A binder for this site has to grip a loop rich in glycine and greasy side chains while also suiting neighbouring helices that carry charged and polar groups. The loop offers nonpolar surface and exposed backbone, and the helices offer long, flexible side chains that are comfortable in water. The target is a UBC core domain-containing protein from Bdellovibrionales bacterium RIFOXYD1_FULL_53_11, and the binder is a helical miniprotein of 69 residues. Nothing here was measured: all structures and effects on binding are computed predictions.

Target sequence: MADVNDISEVLPEEDVSFLKDKHPNHVVRQVGSEIHVLLKDFAFPEQYSPRVSDLLLRLPAGYPNAAPDMFWTKPDVKLTAGVWPAQCAHREIPGSGSGCEVYESLSWQRWSRHFQGGWIVGVHGLQFFVRTVAQELKRGV

Starting binder sequence: SDEEALRAYQRAIRDFLLLASEDEGVDLDELRRLYEEAMRSVREGYARGFDPAWLDLVEREIRKAYARH

Predicted starting complex, target first:
């Protein structure tokens, strides 16, 4: 895993502009054939606690011709009643076991949310995906 | 060139889909303007012989996104 200093070398121009404009506290890393995008201090809706957590996105080999899938958070994010949100995997969630991701020796909460088809090559990118994540979070489930 | 046209169509479609994905405070006049430009791009893409499967997907997503408003 190596930090990418010039993200224009690994991301489409539209994604570079989006990150620099809307998420200046980003970290981009090359991890094997994937590009991992960390959005630090991502804001969560009021249904959740804590209201701030780092958001990790994994861009598959072949991105943007292949869509990202799922997202990860650290620290853990729960609904305000202390309940784990739906379709999350974490070491502390019964039955979810090995679905958790280990990143930099830390266990990350995985949100196994699969957004409906309709990824449009050449059109959709990080801005669309992050907005989709934000909209999914507003469902409060 | 065809490459330049494709990039312009992609931009028009992207601009519409991003505005249409806003949850709040969407300027409906601007949304309609961008919808019409995105649909024009789809129509011109067909006329230029761009990939019909891609264009079918794009059109479906544009109409779905607009219908939510």
């Amino acid at each position: 895993m190596a930090d990418v200093n010039d993200i224009s070398e690994v991301l489409p121009e539209e994604d570079v502009s989006f990150l620099k404009d809307k998420h200046p506290n980003h970290v981009v890393r090359q991890v094997g054939s994937e590009i991992h995008v960390l959005l630090k201090d991502f804001a969560f809706p009021e249904q959740y606690s804590p209201r701030v957590s780092d958001l990790l996105l994994r861009l598959p080999a072949g991105y943007p011709n292949a869509a990202p899938d799922m997202f990860w958070t650290k620290p853990d994010v729960k609904l305000t009643a202390g309940v784990w949100p739906a379709q999350c995997a974490h070491r502390e969630i019964p039955g979810s076991g090995s679905g958790c991701e280990v990143y930099e020796s830390l266990s990350w909460q995985r949100w196994s949310r699969h957004f409906q088809g309709g990824w449009i090559v050449g059109v959709h990118g990080l801005q669309f995906f992050v907005r989709t994540v934000a909209q999914e979070l507003k469902r409060g489930v | 060139s065809d490459e330049e046209a494709l990039r312009a169509y992609q931009r028009a479609i992207r601009d519409f889909l991003l505005l249409a994905s806003e949850d709040e405070g969407v300027d409906l006049d601007e949304l309609r303007r961008l919808y019409e430009e995105a649909m024009r791009s789809v129509r011109e893409g067909y006329a230029r012989g761009f990939d019909p499967a891609w264009l079918d997907l794009v059109e479906r997503e544009i109409r779905k996104a607009y219908a939510r408003h």

In the starting model, the binder's first helix does several jobs. Its Q10 lies against target G122 and V123, and its I13 also meets V123. Binder R14 forms a salt bridge with target E14 (the shared number is a coincidence) and hydrogen bonds to the backbone of G122 and V123. Further along, binder L18, S21, E22 and D23 face the target helix bearing Q127, R131, Q135 and K138. From the binder's third helix, W54, L57, V58 and E61 gather around target I120, and W54 also hydrogen bonds to the backbone of target V121. This design is the current lead, and all edit positions below belong to the binder.

Design 1 changes I to M at position 13, R to F at 14 and E to T at 22, and it underperforms badly in silico. The binder cannot be placed reliably, so only the old contacts can guide us. Phenylalanine cannot reproduce the arginine's salt bridge or side-chain hydrogen bonds, and threonine has no charge to offer target R131. Either loss could matter, as could the new shape beside target V123.

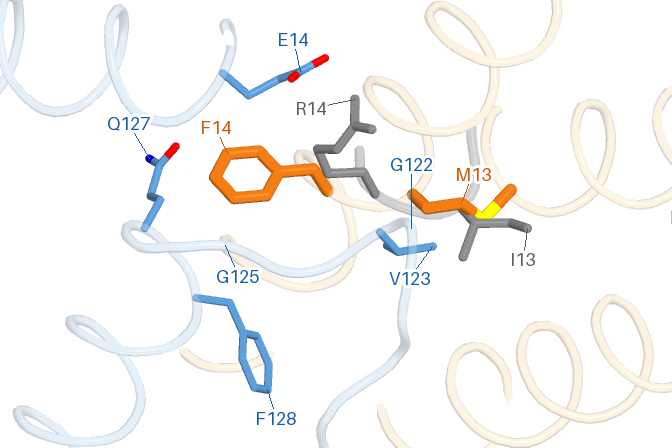
R to F at position 14 and I to M at 13 are shown near target E14, G122 and V123, with old side chains gray, new ones orange and target residues blue. Here and below, any dashes link polar atoms that lie close in one sampled model; the text goes by what most predictions agree on, which may be fewer bonds.

Design 2 combines Q to Y at position 10, E to H at 22 and L to S at 57. The set is predicted to be strongly deleterious, and again no dependable complex emerges. Tyrosine puts a rigid ring where glutamine lay against the target loop, while serine withdraws much of the nonpolar surface that covered target I120. The starting design remains the current lead.

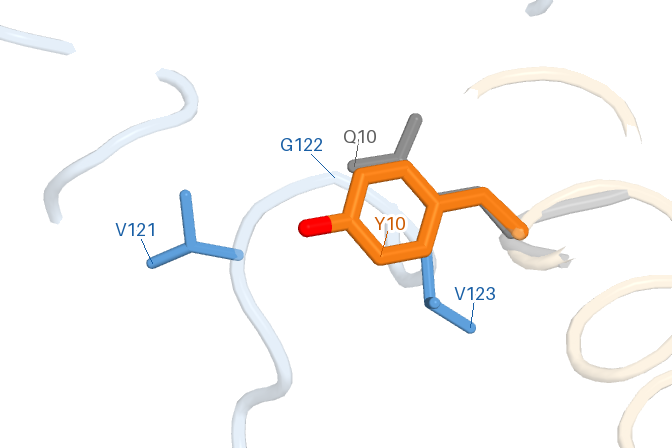
Q to Y at position 10 is shown beside target V121, G122 and V123, with the variant overlaid on the earlier pose.

Design 3, with I to V at position 13, E to N at 22 and V to A at 58, underperforms by a wide margin in silico. The smaller residues at 13 and 58 still reach target V123 and I120, and N22 replaces the salt bridge to target R131 with a hydrogen bond. However, binder Q10 loses V123, and binder W54 loses both I120 and its hydrogen bond to V121. Trimming side chains may have let the binder settle differently on the loop, a reminder to look beyond the edited residues.

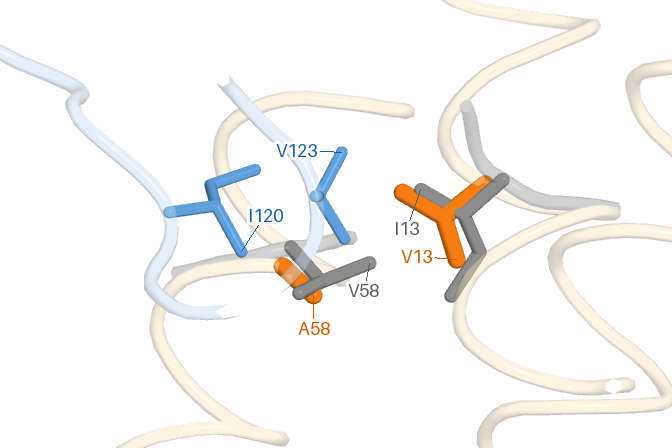
I to V at position 13 and V to A at 58 are shown with target V123 and I120.

Design 4 makes the edits R to F at position 14, E to Y at 22 and D to P at 23. The predicted effect is severely deleterious, with no trustworthy binding arrangement. The residues replaced formed salt bridges with target E14, R131 and K138, respectively, and none of the newcomers is charged. Proline also restricts the backbone of the binder's loop.

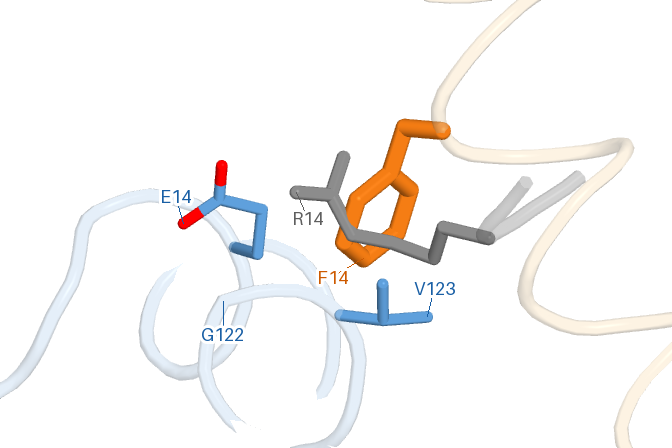
R to F at position 14 is shown with target E14, G122 and V123.

Design 5 changes R to D at position 14, D to E at 23 and K to R at 64, and it falls far behind the current lead in silico. Its position on the target is uncertain. The edits at 23 and 64 preserve charge, and K64 had no lasting contact to lose. The charge reversal at 14 is the natural suspect, since in the old arrangement it would set an acid near target E14.

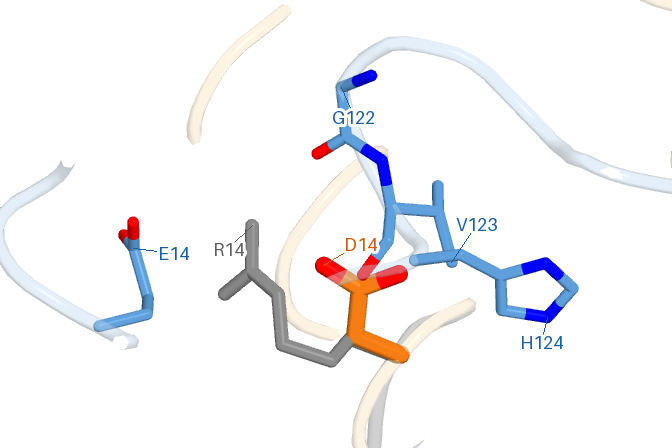
R to D at position 14 is shown near target E14, G122, V123 and H124, with the variant superimposed on the earlier pose.

Design 6 changes A to S at position 8, E to L at 22 and P to R at 52, and it outperforms the current lead by a wide margin in silico. Positions 8 and 52 make no persistent contact with the target before or after. At 22, the salt bridge gives way to leucine resting against target R131, and binder L18 gains a contact with target F128.

Arginine has a hydrocarbon stretch beneath its charged tip, and covering that stretch may be worth more than an exposed salt bridge that competes with water. Replacing a proline could also affect the binder's third helix, so the credit cannot be assigned to leucine alone. All three edits are carried forward, and design 6 becomes the current lead.

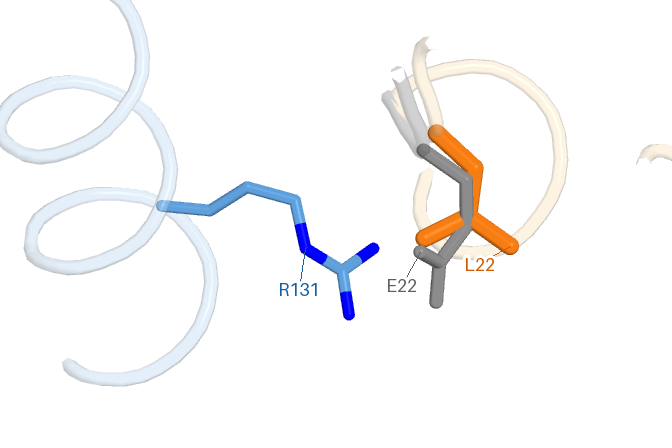
E to L at position 22 is shown beside target R131.

Design 7 introduces I to V at position 13, L to M at 22 and E to H at 61, a combination predicted to be strongly deleterious. V13 still meets target V123, but M22 does not stay against R131, and H61 keeps target I120 while giving up the glutamate's contact with G118. Binder L18 loses F128 and its backbone hydrogen bond to R131. Binder Q10 also loses V123, as it did in design 3, which shares the valine at 13. The methionine suggests that being nonpolar is not enough at 22.

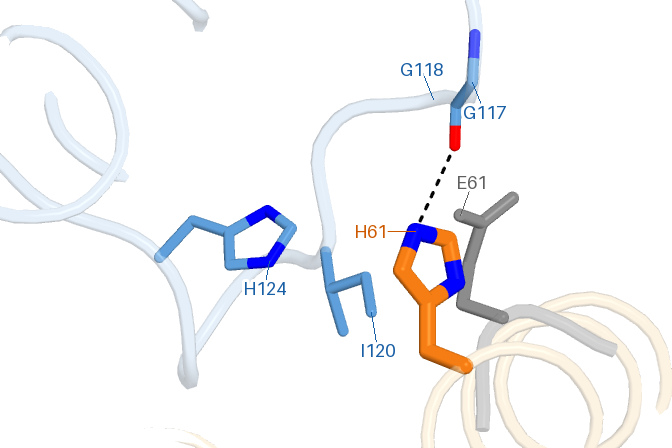
E to H at position 61 is shown with target G117, G118, I120 and H124.

Design 8 changes Q to A at position 10, R to G at 14 and L to I at 17. It underperforms heavily in silico and yields no reliable placement. Alanine and glycine strip away side chains that met the target loop, and glycine tends to destabilize helices. In the current lead, binder L17 touches target F128, a fit that isoleucine's different branching might disturb.

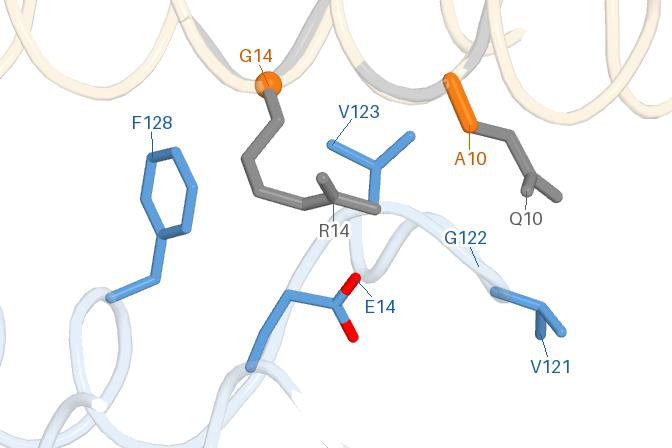
R to G at position 14 and Q to A at 10 are shown near target E14, G122 and V123, with the variant overlaid on the earlier pose.

Design 9 carries I to W at position 13, D to M at 23 and V to I at 58, and a large deleterious effect is predicted. W13 still touches target V123, and I58 now reaches V123 as well as I120. Binder R14 also gains contact with V123, but Q10 trades its packing against the loop for a hydrogen bond to the G122 backbone, and W54 leaves I120. M23 lies against target Q135, without the aspartate's hydrogen bond to that residue or its salt bridge to K138. The new contacts apparently do not repay the ones displaced.

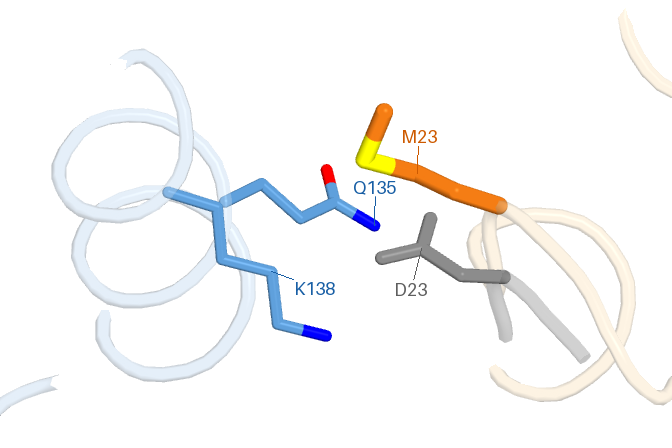
D to M at position 23 is shown with target Q135 and K138.

Design 10 changes R to W at position 14, L to Q at 22 and L to W at 57, and it greatly underperforms in silico. The complex is too uncertain to read. Tryptophan can donate a hydrogen bond, but it cannot supply the charge that paired with target E14. The other edits put a polar amide against target R131 and a much larger ring where leucine met target I120.

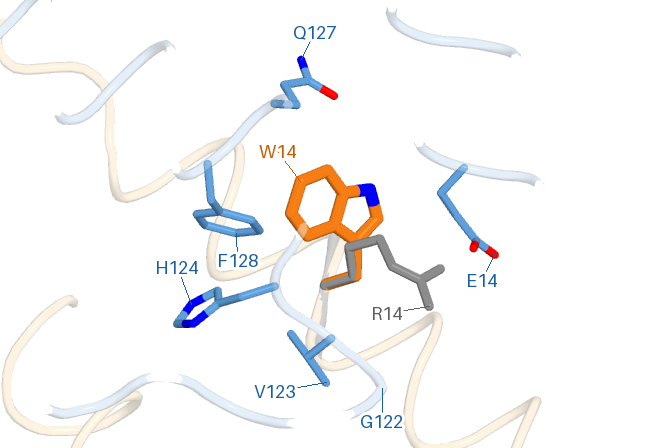
R to W at position 14 is shown near target E14, G122 and V123, with the variant superimposed on the earlier pose.

Design 11 brings together Q to Y at position 10, L to W at 17 and W to M at 54. These are predicted to be highly deleterious, and the binder finds no convincing place on the target. The larger rings at 10 and 17 may crowd the interface. Methionine at 54 could still offer target I120 a greasy surface, but it lacks the ring NH that lets tryptophan hydrogen bond to the V121 backbone.

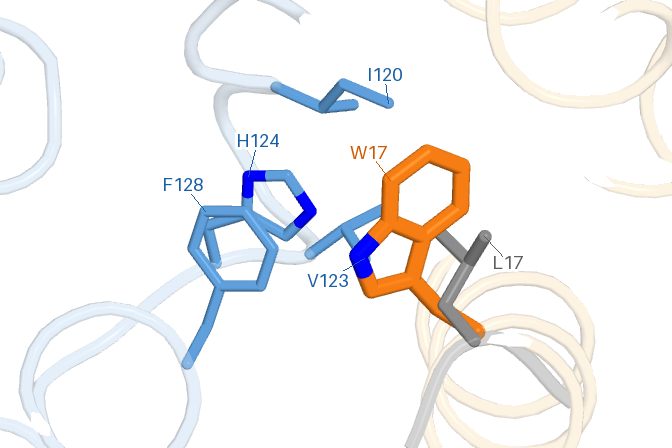
L to W at position 17 is shown among target I120, V123, H124 and F128.

Design 12, with Q to I at position 10, L to K at 18 and V to I at 58, trails the current lead by a long way in silico. No arrangement is well supported. Binder L18 lay against target Q127 and F128, so lysine would bring a positive charge beside an aromatic ring and close to target R131. That seems a poor match, although the added branching at 10 and bulk at 58 may contribute.

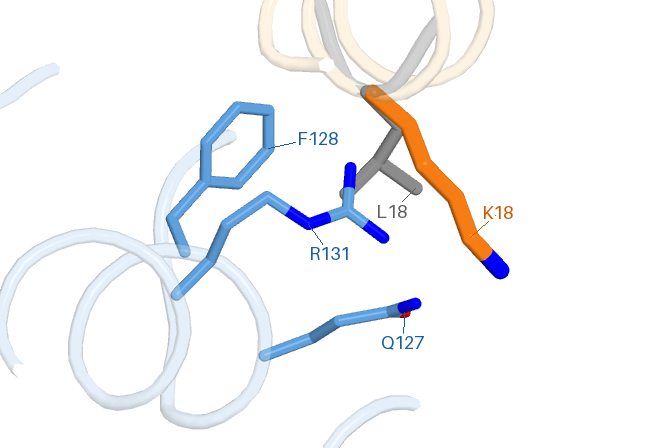
L to K at position 18 is shown with target Q127, F128 and R131, with the variant overlaid on the earlier pose.

Design 13 changes L to F at position 17, S to D at 21 and L to A at 22. The predicted result is sharply deleterious, with the binding geometry unresolved. Aspartate might seem a good partner for target R131, but serine already hydrogen bonded to it, and a complementary charge helps only if it is well placed. Meanwhile, alanine removes most of the cover over R131, and phenylalanine adds bulk near target F128.

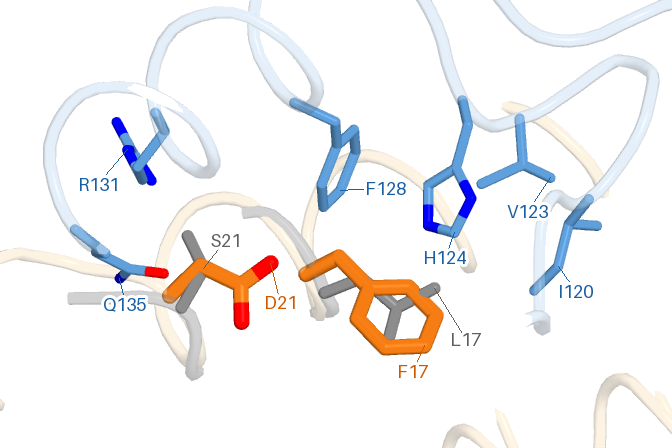
L to F at position 17 and S to D at 21 are shown near target F128, R131 and Q135, with the variant superimposed on the earlier pose.

Design 14 changes L to M at position 18, R to A at 40 and V to A at 58, and it outperforms the current lead in silico. M18 keeps the leucine's contacts with target Q127 and F128 and the backbone hydrogen bond to R131. Position 40, in the second helix, has no lasting target contact either way, and A58 only grazes target I120. Elsewhere, binder R14 gains packing against target V123, and binder D23 against Q135.

Flexible methionine may let the helix seat a little better, but the contacts do not single out a cause. Alanine at 58 also appeared in design 3, so it is tolerated in this setting without being a general benefit. All three edits are kept, and design 14 becomes the current lead.

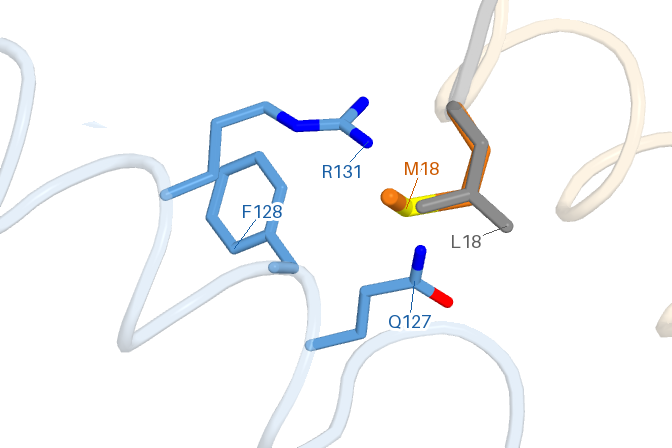
L to M at position 18 is shown with target Q127, F128 and R131.

Design 15 makes the edits R to K at position 14, L to P at 57 and E to R at 61. It underperforms severely in silico, and no credible complex forms. Lysine keeps the charge but lacks arginine's broad, flat array of hydrogen bond donors. Proline is likely to disrupt the third helix, and arginine cannot accept the hydrogen bond that E61 makes with the target G118 backbone in the current lead. With such company, lysine does not get a fair test.

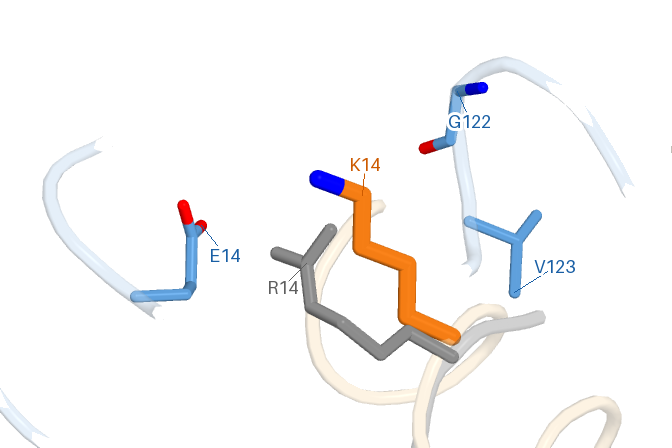
R to K at position 14 is shown with target E14, G122 and V123.

Design 16 changes I to L at position 13, L to V at 17 and E to D at 61. Conservative as they look, these edits are predicted to be strongly deleterious, and the binder adopts a different pose. L13 no longer holds target V123, which instead meets V17, where leucine had only brushed the loop. The shorter D61 loses the glutamate's contacts with target G118 and I120. Reach and branching seem to matter even when the chemical class is preserved.

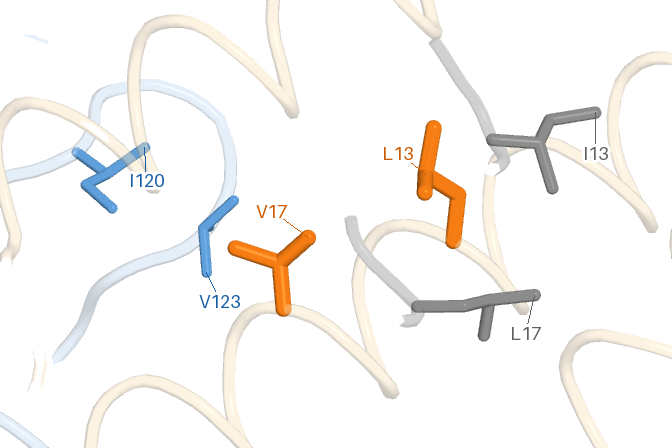
L to V at position 17 and I to L at 13 are shown with target I120 and V123, with the old binder overlaid on the new pose.

Design 14 is the best overall, far outperforming the start in silico with a confidently modelled interface. It carries A to S at position 8, L to M at 18, E to L at 22, R to A at 40, P to R at 52 and V to A at 58.

Final binder sequence: SDEEALRSYQRAIRDFLMLASLDEGVDLDELRRLYEEAMASVREGYARGFDRAWLDLAEREIRKAYARH

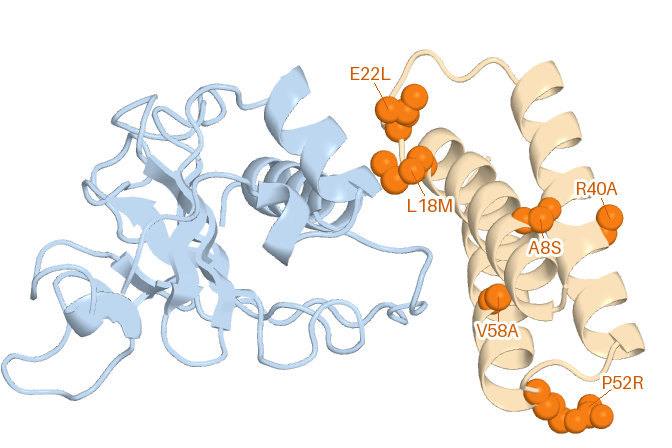
The whole final complex is shown with the target pale blue, the binder pale orange and the side chains that differ from the start as orange spheres.

Because the edits always came in groups, preferences at single positions remain inferences. At the target loop, the predictions favor binder Q10 and I13 against V123, together with an arginine at 14 that links target E14 to the loop backbone. Every design that replaced Q10 or R14 lost a reliable placement. Around target I120, they favor a tryptophan at 54 that both packs and hydrogen bonds, leucine at 57, a small residue at 58, and a glutamate at 61 long enough to reach the G118 backbone.

Along the target helix, the predictions favor leucine at binder position 17, methionine or leucine at 18 against Q127 and F128, serine at 21 and leucine at 22 against R131, and aspartate at 23 for Q135 and K138. They disfavor large rings at 10, 13, 14, 17 or 57, a positive charge at 18, proline or glycine at interface positions, and shorter side chains at 13 or 61. The favored binder fits the loop closely, covers the nonpolar parts of the helix, and keeps its charged partners for target E14 and K138.